# Reshaping a minibinder for 5-carboxymethyl-2-hydroxymuconate isomerase

The starting design is a 68-residue minibinder that rests its first and second helices against 5-carboxymethyl-2-hydroxymuconate isomerase from Burkholderiaceae. Every structure and outcome here comes from computation, not from measurement.

Target sequence: MPAAKLSATRTPARTAMPHIVIEATEPLARRLDFPALLRTIHQQLADSGSARLTDLKSRVHIAGTFLAGDDAQAQFVVARLVLTNPRPAQMQRDMAATIHDVLRDAIAASTDAGVWWQCCVLVETLDRTLYQKTDSRAPG

Starting design: SEAEARMMEEDMDNKLEQALEVKAEGDEEEAEDLLEEIKEYAKWFTKKNPEYAPRMEAHLQYIVKRLQ

Here is the predicted structure of the unmutated complex.
Amino acid sequence: MPAAKLSATRTPARTAMPHIVIEATEPLARRLDFPALLRTIHQQLADSGSARLTDLKSRVHIAGTFLAGDDAQAQFVVARLVLTNPRPAQMQRDMAATIHDVLRDAIAASTDAGVWWQCCVLVETLDRTLYQKTDSRAPG
Amino acid sequence: SEAEARMMEEDMDNKLEQALEVKAEGDEEEAEDLLEEIKEYAKWFTKKNPEYAPRMEAHLQYIVKRLQ
Repeated sequence: MPAAKLSATRTPARTAMPHIVIEATEPLARRLDFPALLRTIHQQLADSGSARLTDLKSRVHIAGTFLAGDDAQAQFVVARLVLTNPRPAQMQRDMAATIHDVLRDAIAASTDAGVWWQCCVLVETLDRTLYQKTDSRAPG
Repeated sequence: SEAEARMMEEDMDNKLEQALEVKAEGDEEEAEDLLEEIKEYAKWFTKKNPEYAPRMEAHLQYIVKRLQ
């Protein structure tokens, strides 16, 4: 028998999101302080009440190969906000706008005039019954 | 706005229908989880729209009654 202390405490998975996945073109990403940006995004989402701080998980992937249209010099950031459904559409739009505005402002502040860049946020939903999560802090 | 409040009530009602369905199937724990989500949505909306707090509370009371 595994010791009871080693058994995962079941947390209702249906309240345990969001996930945020950011993909950024490498030249643009070098100019951005993603650790600070992620902290800002998490804090703003938590302050609005749209997510609990401890449920937020974010990661950044850097694209070494990228293209926007036919312009090899164009840069972009795409953020994917993954949520369980159903959430009110108003809440989804507000969360996406929060992420978008933080990233947009940072890109605008760090990018030279004349660079074509785009900041995109999309929302994806997951059937809540298909989400599994274990949290090692649940006993403590 | 009034339109946003109506949309929030519709979203809450849609989730109520899901809660009623799972309750009828005997899954009380899932019904309770869905009710807590409804409460979180109303709290979120009220924080952003404090003038609608009485309306949201009234709608929550209706939902709680429906789930009894």

On binder helix 1, Glu4 meets target Gln90, while Met8 and Asp11 lie against target Pro88. On helix 2, Glu29, Glu30 and Glu37 form salt bridges with a basic patch of target Arg10, Arg14 and Arg128. Farther along, Tyr41 covers target Arg87 and Pro88, Trp44 nestles among target Ser50, Gln90, Met91 and Asp94, and Lys48 pairs with that aspartate.

Each variant is made from the running best, initially this design, and compared with it. Residues belong to the binder unless marked as the target's.

## p.Asp33Ile

Is predicted binding to the target worse or better with p.Asp33Ile?

Result: Neither; it is about unchanged. Asp33 on helix 2 touches target Pro12, whereas the nonpolar isoleucine leans on target Arg128, and Met8 gains contact with target Gln90. The exchange appears even, and it is not kept.

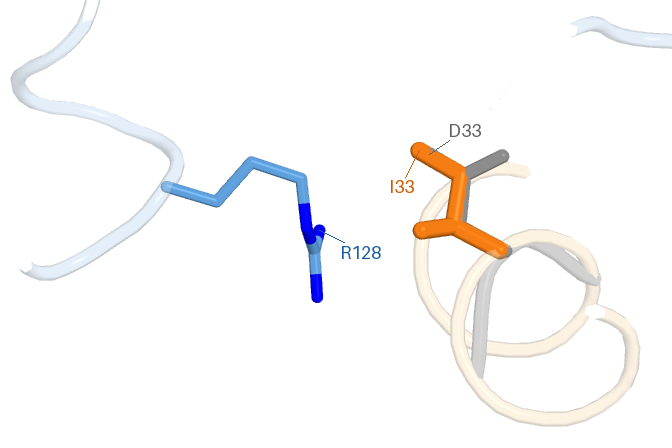
p.Asp33Ile beside target Arg128, with the old binder laid onto the new pose; in close-ups the old side chain is gray, the new one orange and target residues blue. In every panel, a dashed line is a polar contact in that particular model; the text follows the consensus of the predictions, so the two can differ.

## p.Glu30Asp and p.Leu34Val

Up, down or flat: how do p.Glu30Asp and p.Leu34Val affect modelled binding?

Result: Flat. Both helix 2 side chains shorten. Asp30 keeps the salt bridge to target Arg128 but loses that to target Arg14, and Val34 only grazes target Arg128, where leucine rests firmly. The lost contacts seem dispensable. The starting design stays.

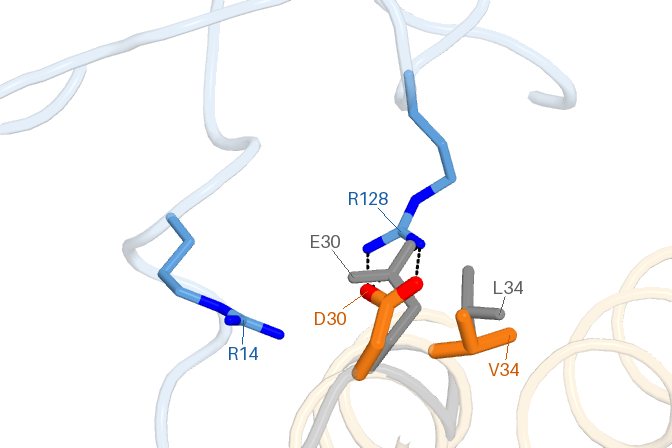
p.Glu30Asp and p.Leu34Val near target Arg14 and Arg128, with the old binder laid onto the new pose.

## p.Asp33Tyr and p.Phe45Thr

Is predicted binding better after p.Asp33Tyr and p.Phe45Thr, or not?

Result: Not. It is far worse. In the running best, Asp33 meets target Pro12 and Phe45 meets target Gln90, but the variant cannot be placed reliably. Added bulk at 33 or a small, weaker helix former at 45 could be responsible. Neither is kept.

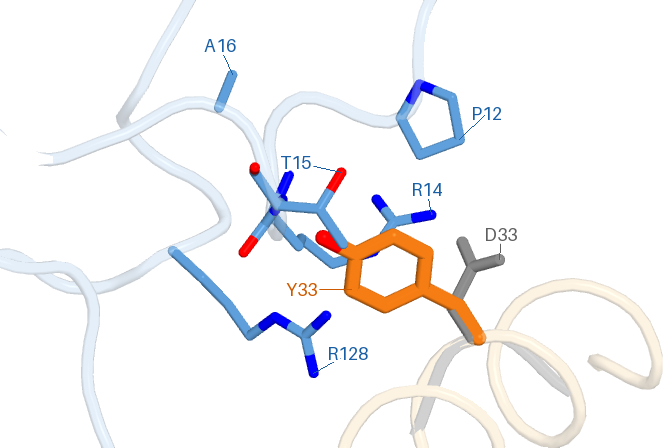
p.Asp33Tyr near target Pro12, Arg14 and Arg128, with the variant laid onto the earlier design's pose.

## p.Asp33Ile and p.Glu40Gln

I'm deciding whether to order the variant with p.Asp33Ile and p.Glu40Gln. Is it expected to bind better or worse than the running best?

Result: Better; predicted binding improves. Glu40, midway along helix 2, has no steady partner, but Gln40 hydrogen-bonds to the backbone of target Ser50 and lies against target Met91. The pose shifts: Ile33 trades target Pro12 for target Arg128, Met8 reaches target Gln90, and Trp44 gains contact with target Ser48 and a hydrogen bond to target Asp94.

Since p.Asp33Ile alone is neutral, the gain probably comes from Gln40, by itself or together with Ile33. Its uncharged amide can donate hydrogen bonds and is easier to bury than a carboxylate. Both replacements are carried forward.

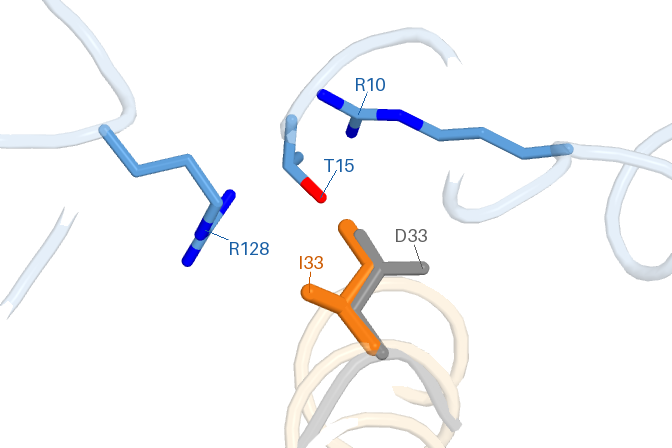
p.Asp33Ile near target Arg10, Thr15 and Arg128, with the old binder laid onto the new pose.

## p.Glu30Gln and p.Lys43Gln

Is computed binding worse or better with p.Glu30Gln and p.Lys43Gln?

Result: Neither; it is about the same. Neutral Gln30 gives up the salt bridge to target Arg128, and Gln43 loses lysine's faint contact with target Ser48 and Gly49. Neither helix 2 charge looks essential, although opposing effects could cancel. The running best stands.

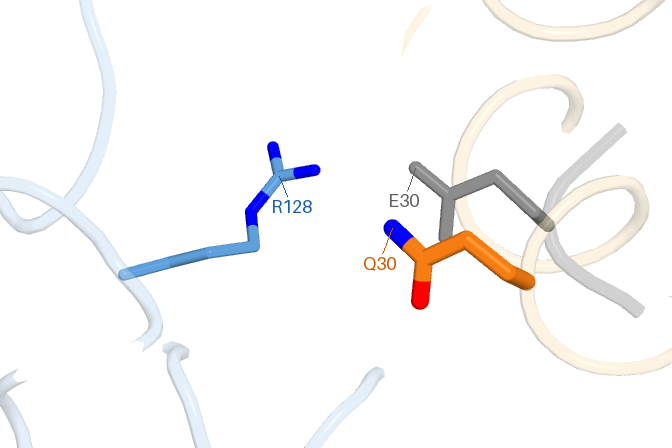
p.Glu30Gln beside target Arg128.

## p.Ile33Asn and p.Glu37Ile

Up, down or flat: where do p.Ile33Asn and p.Glu37Ile take predicted binding?

Result: Down. Ile33's close contact and Glu37's salt bridge with target Arg128 both fade to glancing touches. Gln40 also loses target Met91, and Tyr41 loses target Arg87. Removing the acid opposite an arginine is a plausible cause, though it is not isolated here. Both replacements are dropped.

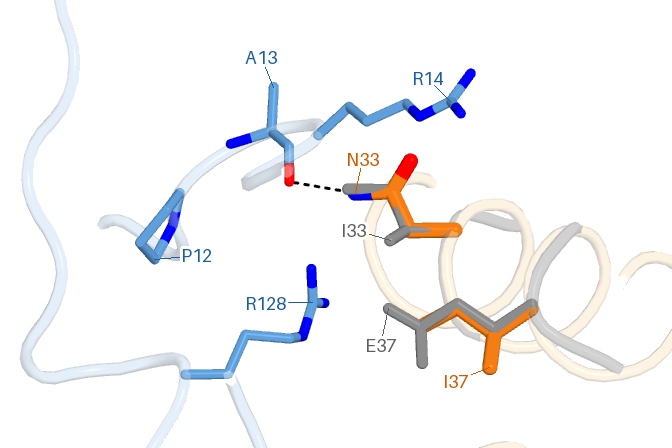
p.Ile33Asn and p.Glu37Ile near target Pro12, Ala13, Arg14 and Arg128, with the old binder laid onto the new pose.

## p.Met7Gln and p.Gln18Lys

Is modelled binding better after p.Met7Gln and p.Gln18Lys, or not?

Result: Better, yes. On helix 1, residue 7 only brushes target Gln90 before and after, and residue 18 has no lasting target contact in either form. The contacts do not explain the gain. Both replacements join the running best.

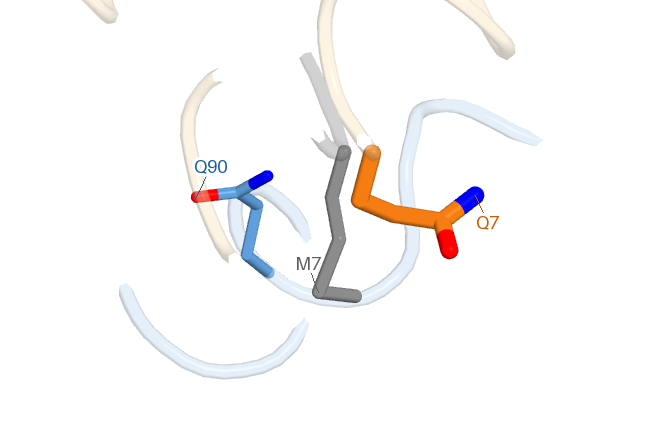
p.Met7Gln beside target Gln90.

## p.Ile33Met and p.Lys48Leu

If I order the variant with p.Ile33Met and p.Lys48Leu, should I expect better or worse binding than from the running best?

Result: Far worse; predicted binding drops sharply. Met33 rests on target Arg128 as isoleucine does, but Leu48, late in helix 2, cannot form lysine's salt bridge with target Asp94. Met8 and Phe45 lose target Gln90, and Gln40 loses target Met91, although Tyr41 gains a hydrogen bond to the backbone of target Pro86. The missing charge is the likelier cause. Neither replacement is kept.

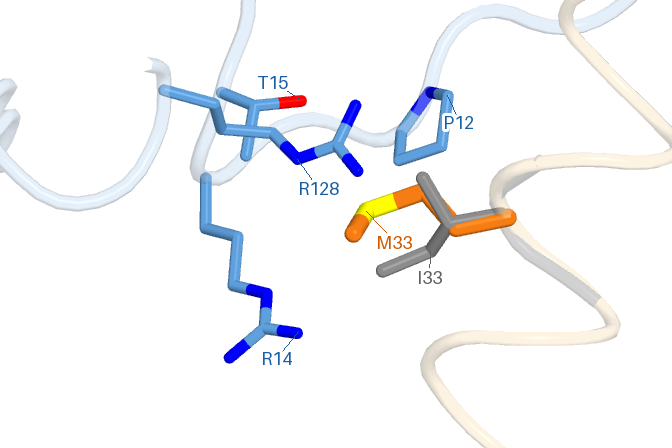
p.Ile33Met near target Pro12, Arg14, Thr15 and Arg128, with the old binder laid onto the new pose.

## p.Lys15His and p.Tyr41Trp

Is predicted binding worse or better with p.Lys15His and p.Tyr41Trp?

Result: Better. Lys15 on helix 1 has no steady partner, whereas His15 settles against target Pro86. Trp41 keeps tyrosine's contacts with target Arg87 and Pro88, gives up target Met91, and both covers target Pro86 and hydrogen-bonds to its backbone. Flat rings often sit well against proline, which may explain why the pair suits this loop, but their shares cannot be separated. Both are carried forward.

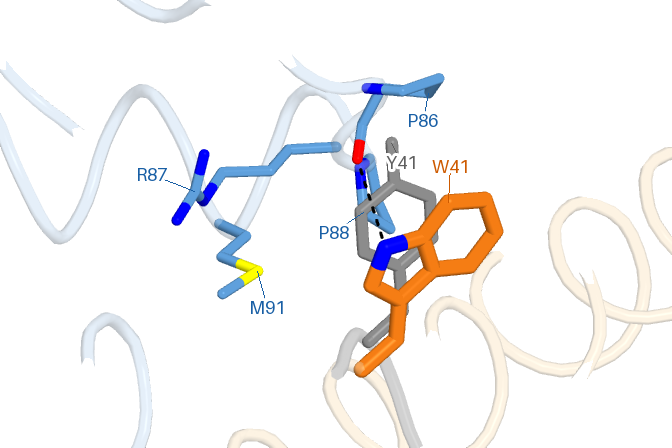
p.Tyr41Trp with target Pro86, Arg87, Pro88 and Met91.

## p.Asp11Ala and p.Phe45Val

Up, down or flat: how does computed binding respond to p.Asp11Ala and p.Phe45Val?

Result: Down, by a lot. Ala11 still meets target Pro88, while Val45 loses phenylalanine's light touch on target Gln90. Ile33 gains target Pro12, but Trp44 loses target Ser48 and its hydrogen bond to target Asp94. Phe45 may help seat its neighbour, which would also fit the variant containing Thr45, though neither case isolates the position. The running best stays.

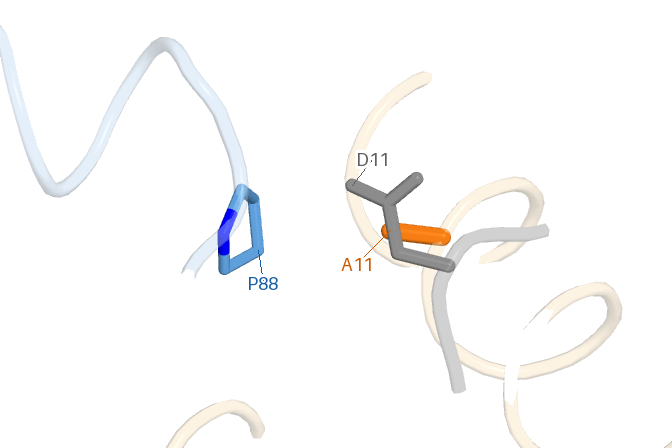
p.Asp11Ala beside target Pro88.

## p.Met8Ile and p.Lys48Leu

Is predicted binding better after p.Met8Ile and p.Lys48Leu, or not?

Result: Not. It is worse. Ile8 preserves methionine's contacts with target Pro88 and Gln90, and Glu4 gains contact with the latter. Leu48 again forfeits the salt bridge and scarcely reaches target Asp94, adding to the suspicion that this acid favors a positive partner. Both replacements are dropped.

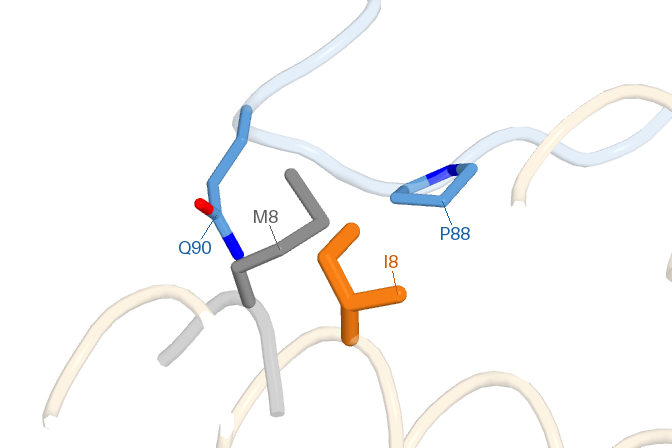
p.Met8Ile with target Pro88 and Gln90.

## p.Trp44Thr

I'm considering an order for p.Trp44Thr. Is it expected to bind better or worse than the running best?

Result: Far worse; modelled binding falls steeply. Trp44 spans target Ser48, Ser50, Gln90, Met91 and Asp94, hydrogen-bonding to the last. With threonine, no dependable pose emerges. This small side chain presumably cannot fill the space, which suggests that tryptophan anchors the interface. Trp44 stays.

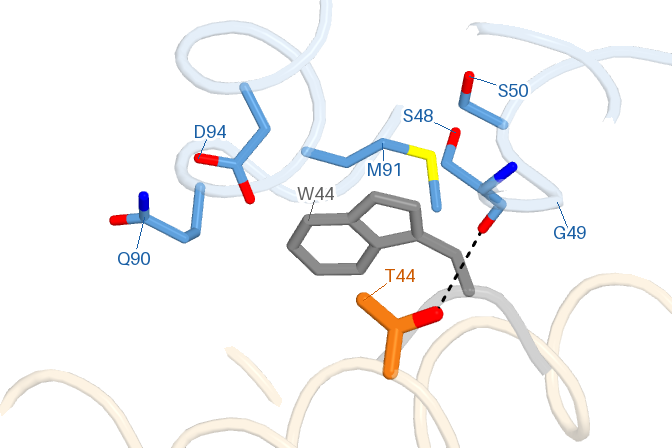
p.Trp44Thr among target Ser48, Gly49, Ser50, Gln90, Met91 and Asp94.

## p.Ile33Glu and p.Lys48Gln

Is modelled binding worse or better with p.Ile33Glu and p.Lys48Gln?

Result: Worse. Ile33 by now only skims target Arg128, whereas Glu33 forms a salt bridge with it and touches target Pro12 and Arg14. Gln48 trades the salt bridge to target Asp94 for a hydrogen bond to the backbone of target Ser48. The new contacts apparently do not make up for lysine's charge. Neither replacement is kept.

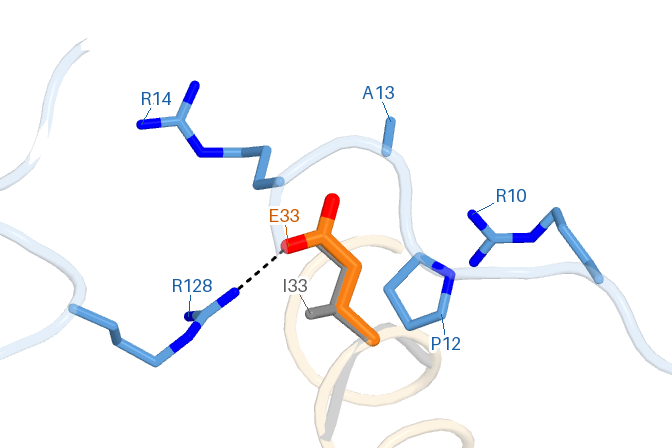
p.Ile33Glu near target Pro12, Arg14 and Arg128, with the old binder laid onto the new pose.

## p.Glu37Lys

Up, down or flat: how does p.Glu37Lys affect predicted binding?

Result: Sharply down. Glu37 lies against target Pro86 and pairs with target Arg128. Lysine loses both interactions and merely grazes target Asn85. A positive side chain is probably repelled here, and the earlier loss in the variant containing Ile37 also fits a need for an acid. Glu37 stays.

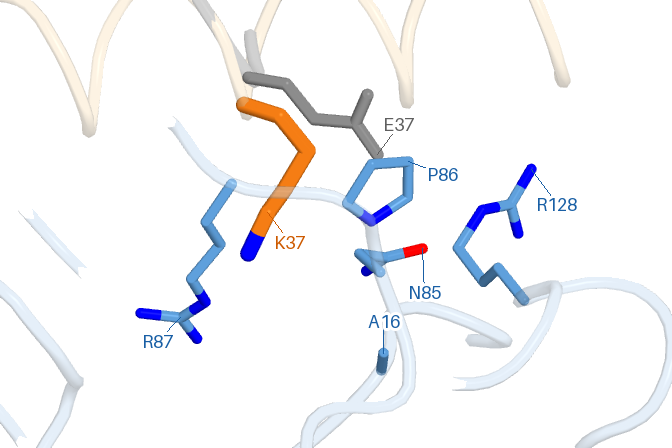
p.Glu37Lys near target Asn85, Pro86, Arg87 and Arg128.

## p.Lys47Tyr

Is computed binding better after p.Lys47Tyr, or not?

Result: Better, yes. Lys47, late in helix 2, hydrogen-bonds to the backbone of target Asp47 and touches target Ser48. Tyrosine gives up the bond and lies against both residues, while Trp44 loses target Ser50. A broad ring may cover this edge of the site better than a flexible chain does. Tyr47 is carried forward.

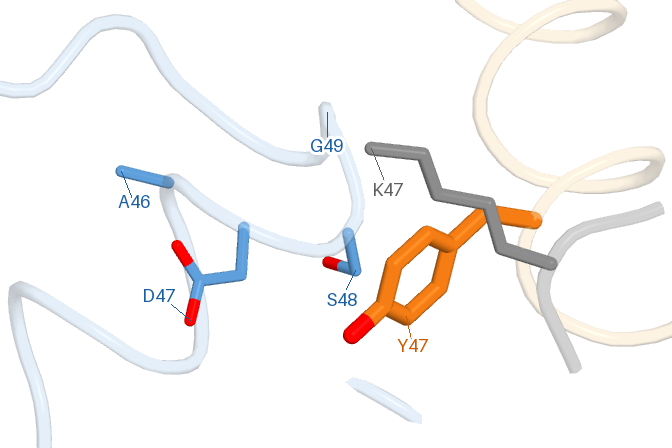
p.Lys47Tyr with target Ala46, Asp47, Ser48 and Gly49.

## p.Trp44Tyr and p.Lys48Asn

Before I order the variant with p.Trp44Tyr and p.Lys48Asn, is it predicted to bind better or worse than the running best?

Result: Far worse; expected binding drops heavily. Tyr44 still touches target Met91 and hydrogen-bonds to target Asp94, and it bonds to the backbone of target Gln90, but it loses target Ser48. Asn48 cannot keep the salt bridge to target Asp94. Glu4 and Met8 also lose interactions with target Gln90, and Glu37 with target Pro86. The smaller ring and the lost charge may both contribute. Neither is kept.

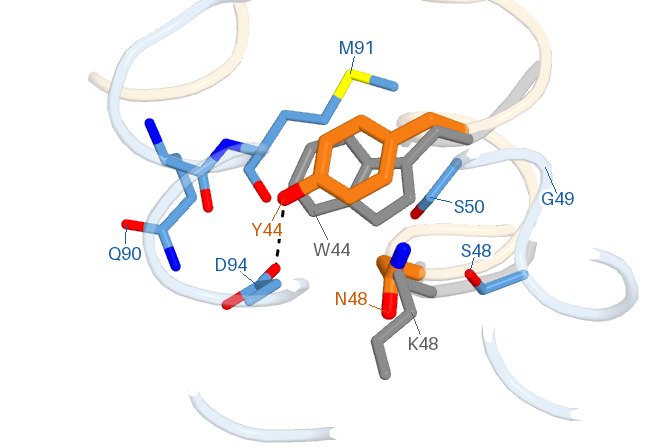
p.Trp44Tyr and p.Lys48Asn among target Ser48, Gln90, Met91 and Asp94.

## p.Trp44Tyr and p.Tyr47Lys

Is predicted binding worse or better with p.Trp44Tyr and p.Tyr47Lys?

Result: Much worse. Tyr44 again bonds to target Gln90 and Asp94 but misses target Ser48. Lys47 recovers its bond to the backbone of target Asp47, while undoing a favorable replacement. Along the target loop, Glu37 loses target Pro86, and Gln40 and Trp41 lose their hydrogen bonds to target Asn85 and Pro86, respectively. Both replacements may share the cost. The running best stands.

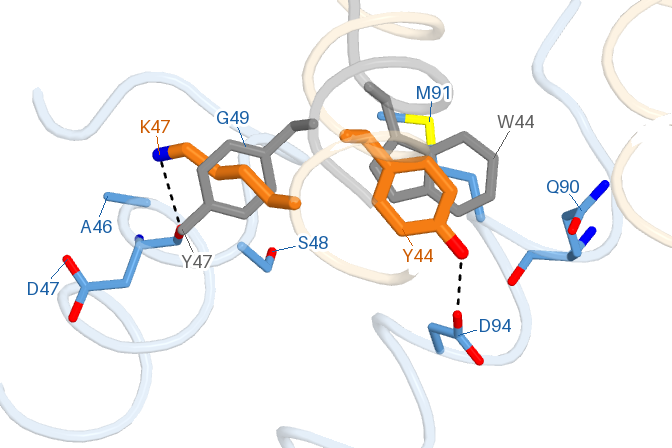
p.Trp44Tyr and p.Tyr47Lys among target Asp47, Ser48, Gln90, Met91 and Asp94.

## p.Leu20Arg and p.Trp44Tyr

Up, down or flat: how do p.Leu20Arg and p.Trp44Tyr affect modelled binding?

Result: Far down. Residue 20 on helix 1 has no stable target contact in either form. Tyr44 keeps target Met91 and Asp94 but loses target Ser48 and Gln90. Gln40 also loses its bond to target Asn85, and Phe45 its contact with target Gln90. Tyr44 is never tested alone, but every variant carrying it falls steeply, suggesting that tyrosine cannot replace the larger indole ring. Both replacements are dropped.

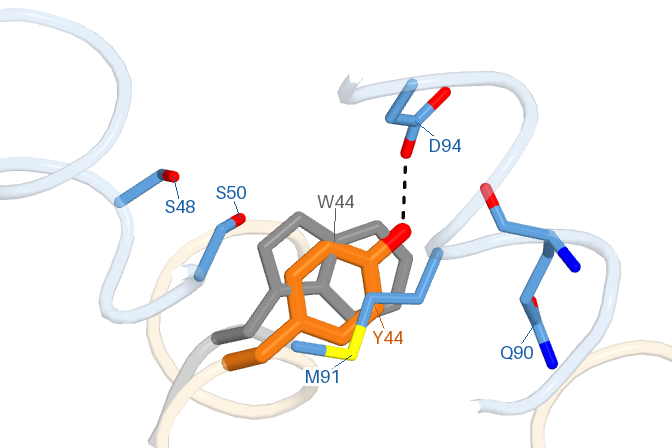
p.Trp44Tyr among target Ser48, Ser50, Gln90, Met91 and Asp94.

## The final design

The overall best carries p.Met7Gln, p.Lys15His, p.Gln18Lys, p.Asp33Ile, p.Glu40Gln, p.Tyr41Trp and p.Lys47Tyr. Its predicted binding is far better than the starting design's, and its interface is modelled with confidence.

Final sequence: SEAEARQMEEDMDNHLEKALEVKAEGDEEEAEILLEEIKQWAKWFTYKNPEYAPRMEAHLQYIVKRLQ

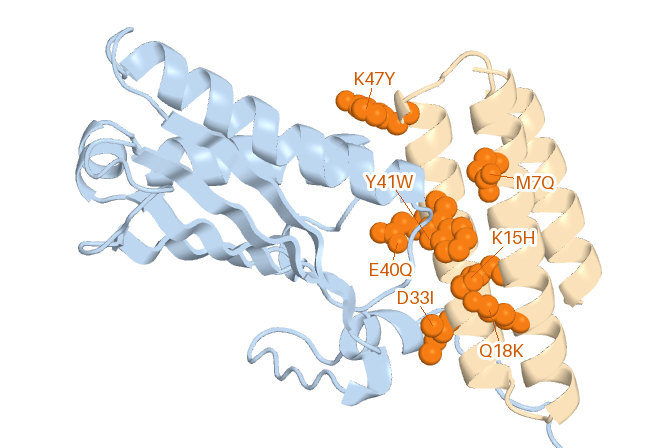
The whole final complex, with the target pale blue, the binder pale orange and side chains that differ from the start as orange spheres.

## What does this target want from a binder?

The predictions favor tryptophan at 44, reaching from target Ser48 to the target helix bearing Gln90, Met91 and Asp94. They also favor complementary charges on either side: glutamate at 37 for target Arg128 and, judging from paired replacements, lysine at 48 for target Asp94.

Around that core, the preferred side chains are a neutral amide at 40 near target Ser50 and Asn85, and tyrosine at 47 over target Asp47 and Ser48. Histidine at 15 and tryptophan at 41 are favored together against target Pro86, and Phe45 appears worth keeping. Gln7 and Lys18 help as a pair for reasons the contacts do not reveal, while positions 30, 33, 34 and 43 tolerate at least some change.

The predictions argue against shrinking the aromatic residues at 44 or 45, removing or reversing the charge at 37, and neutralizing 48, even when the variant gains a hydrogen bond or salt bridge elsewhere.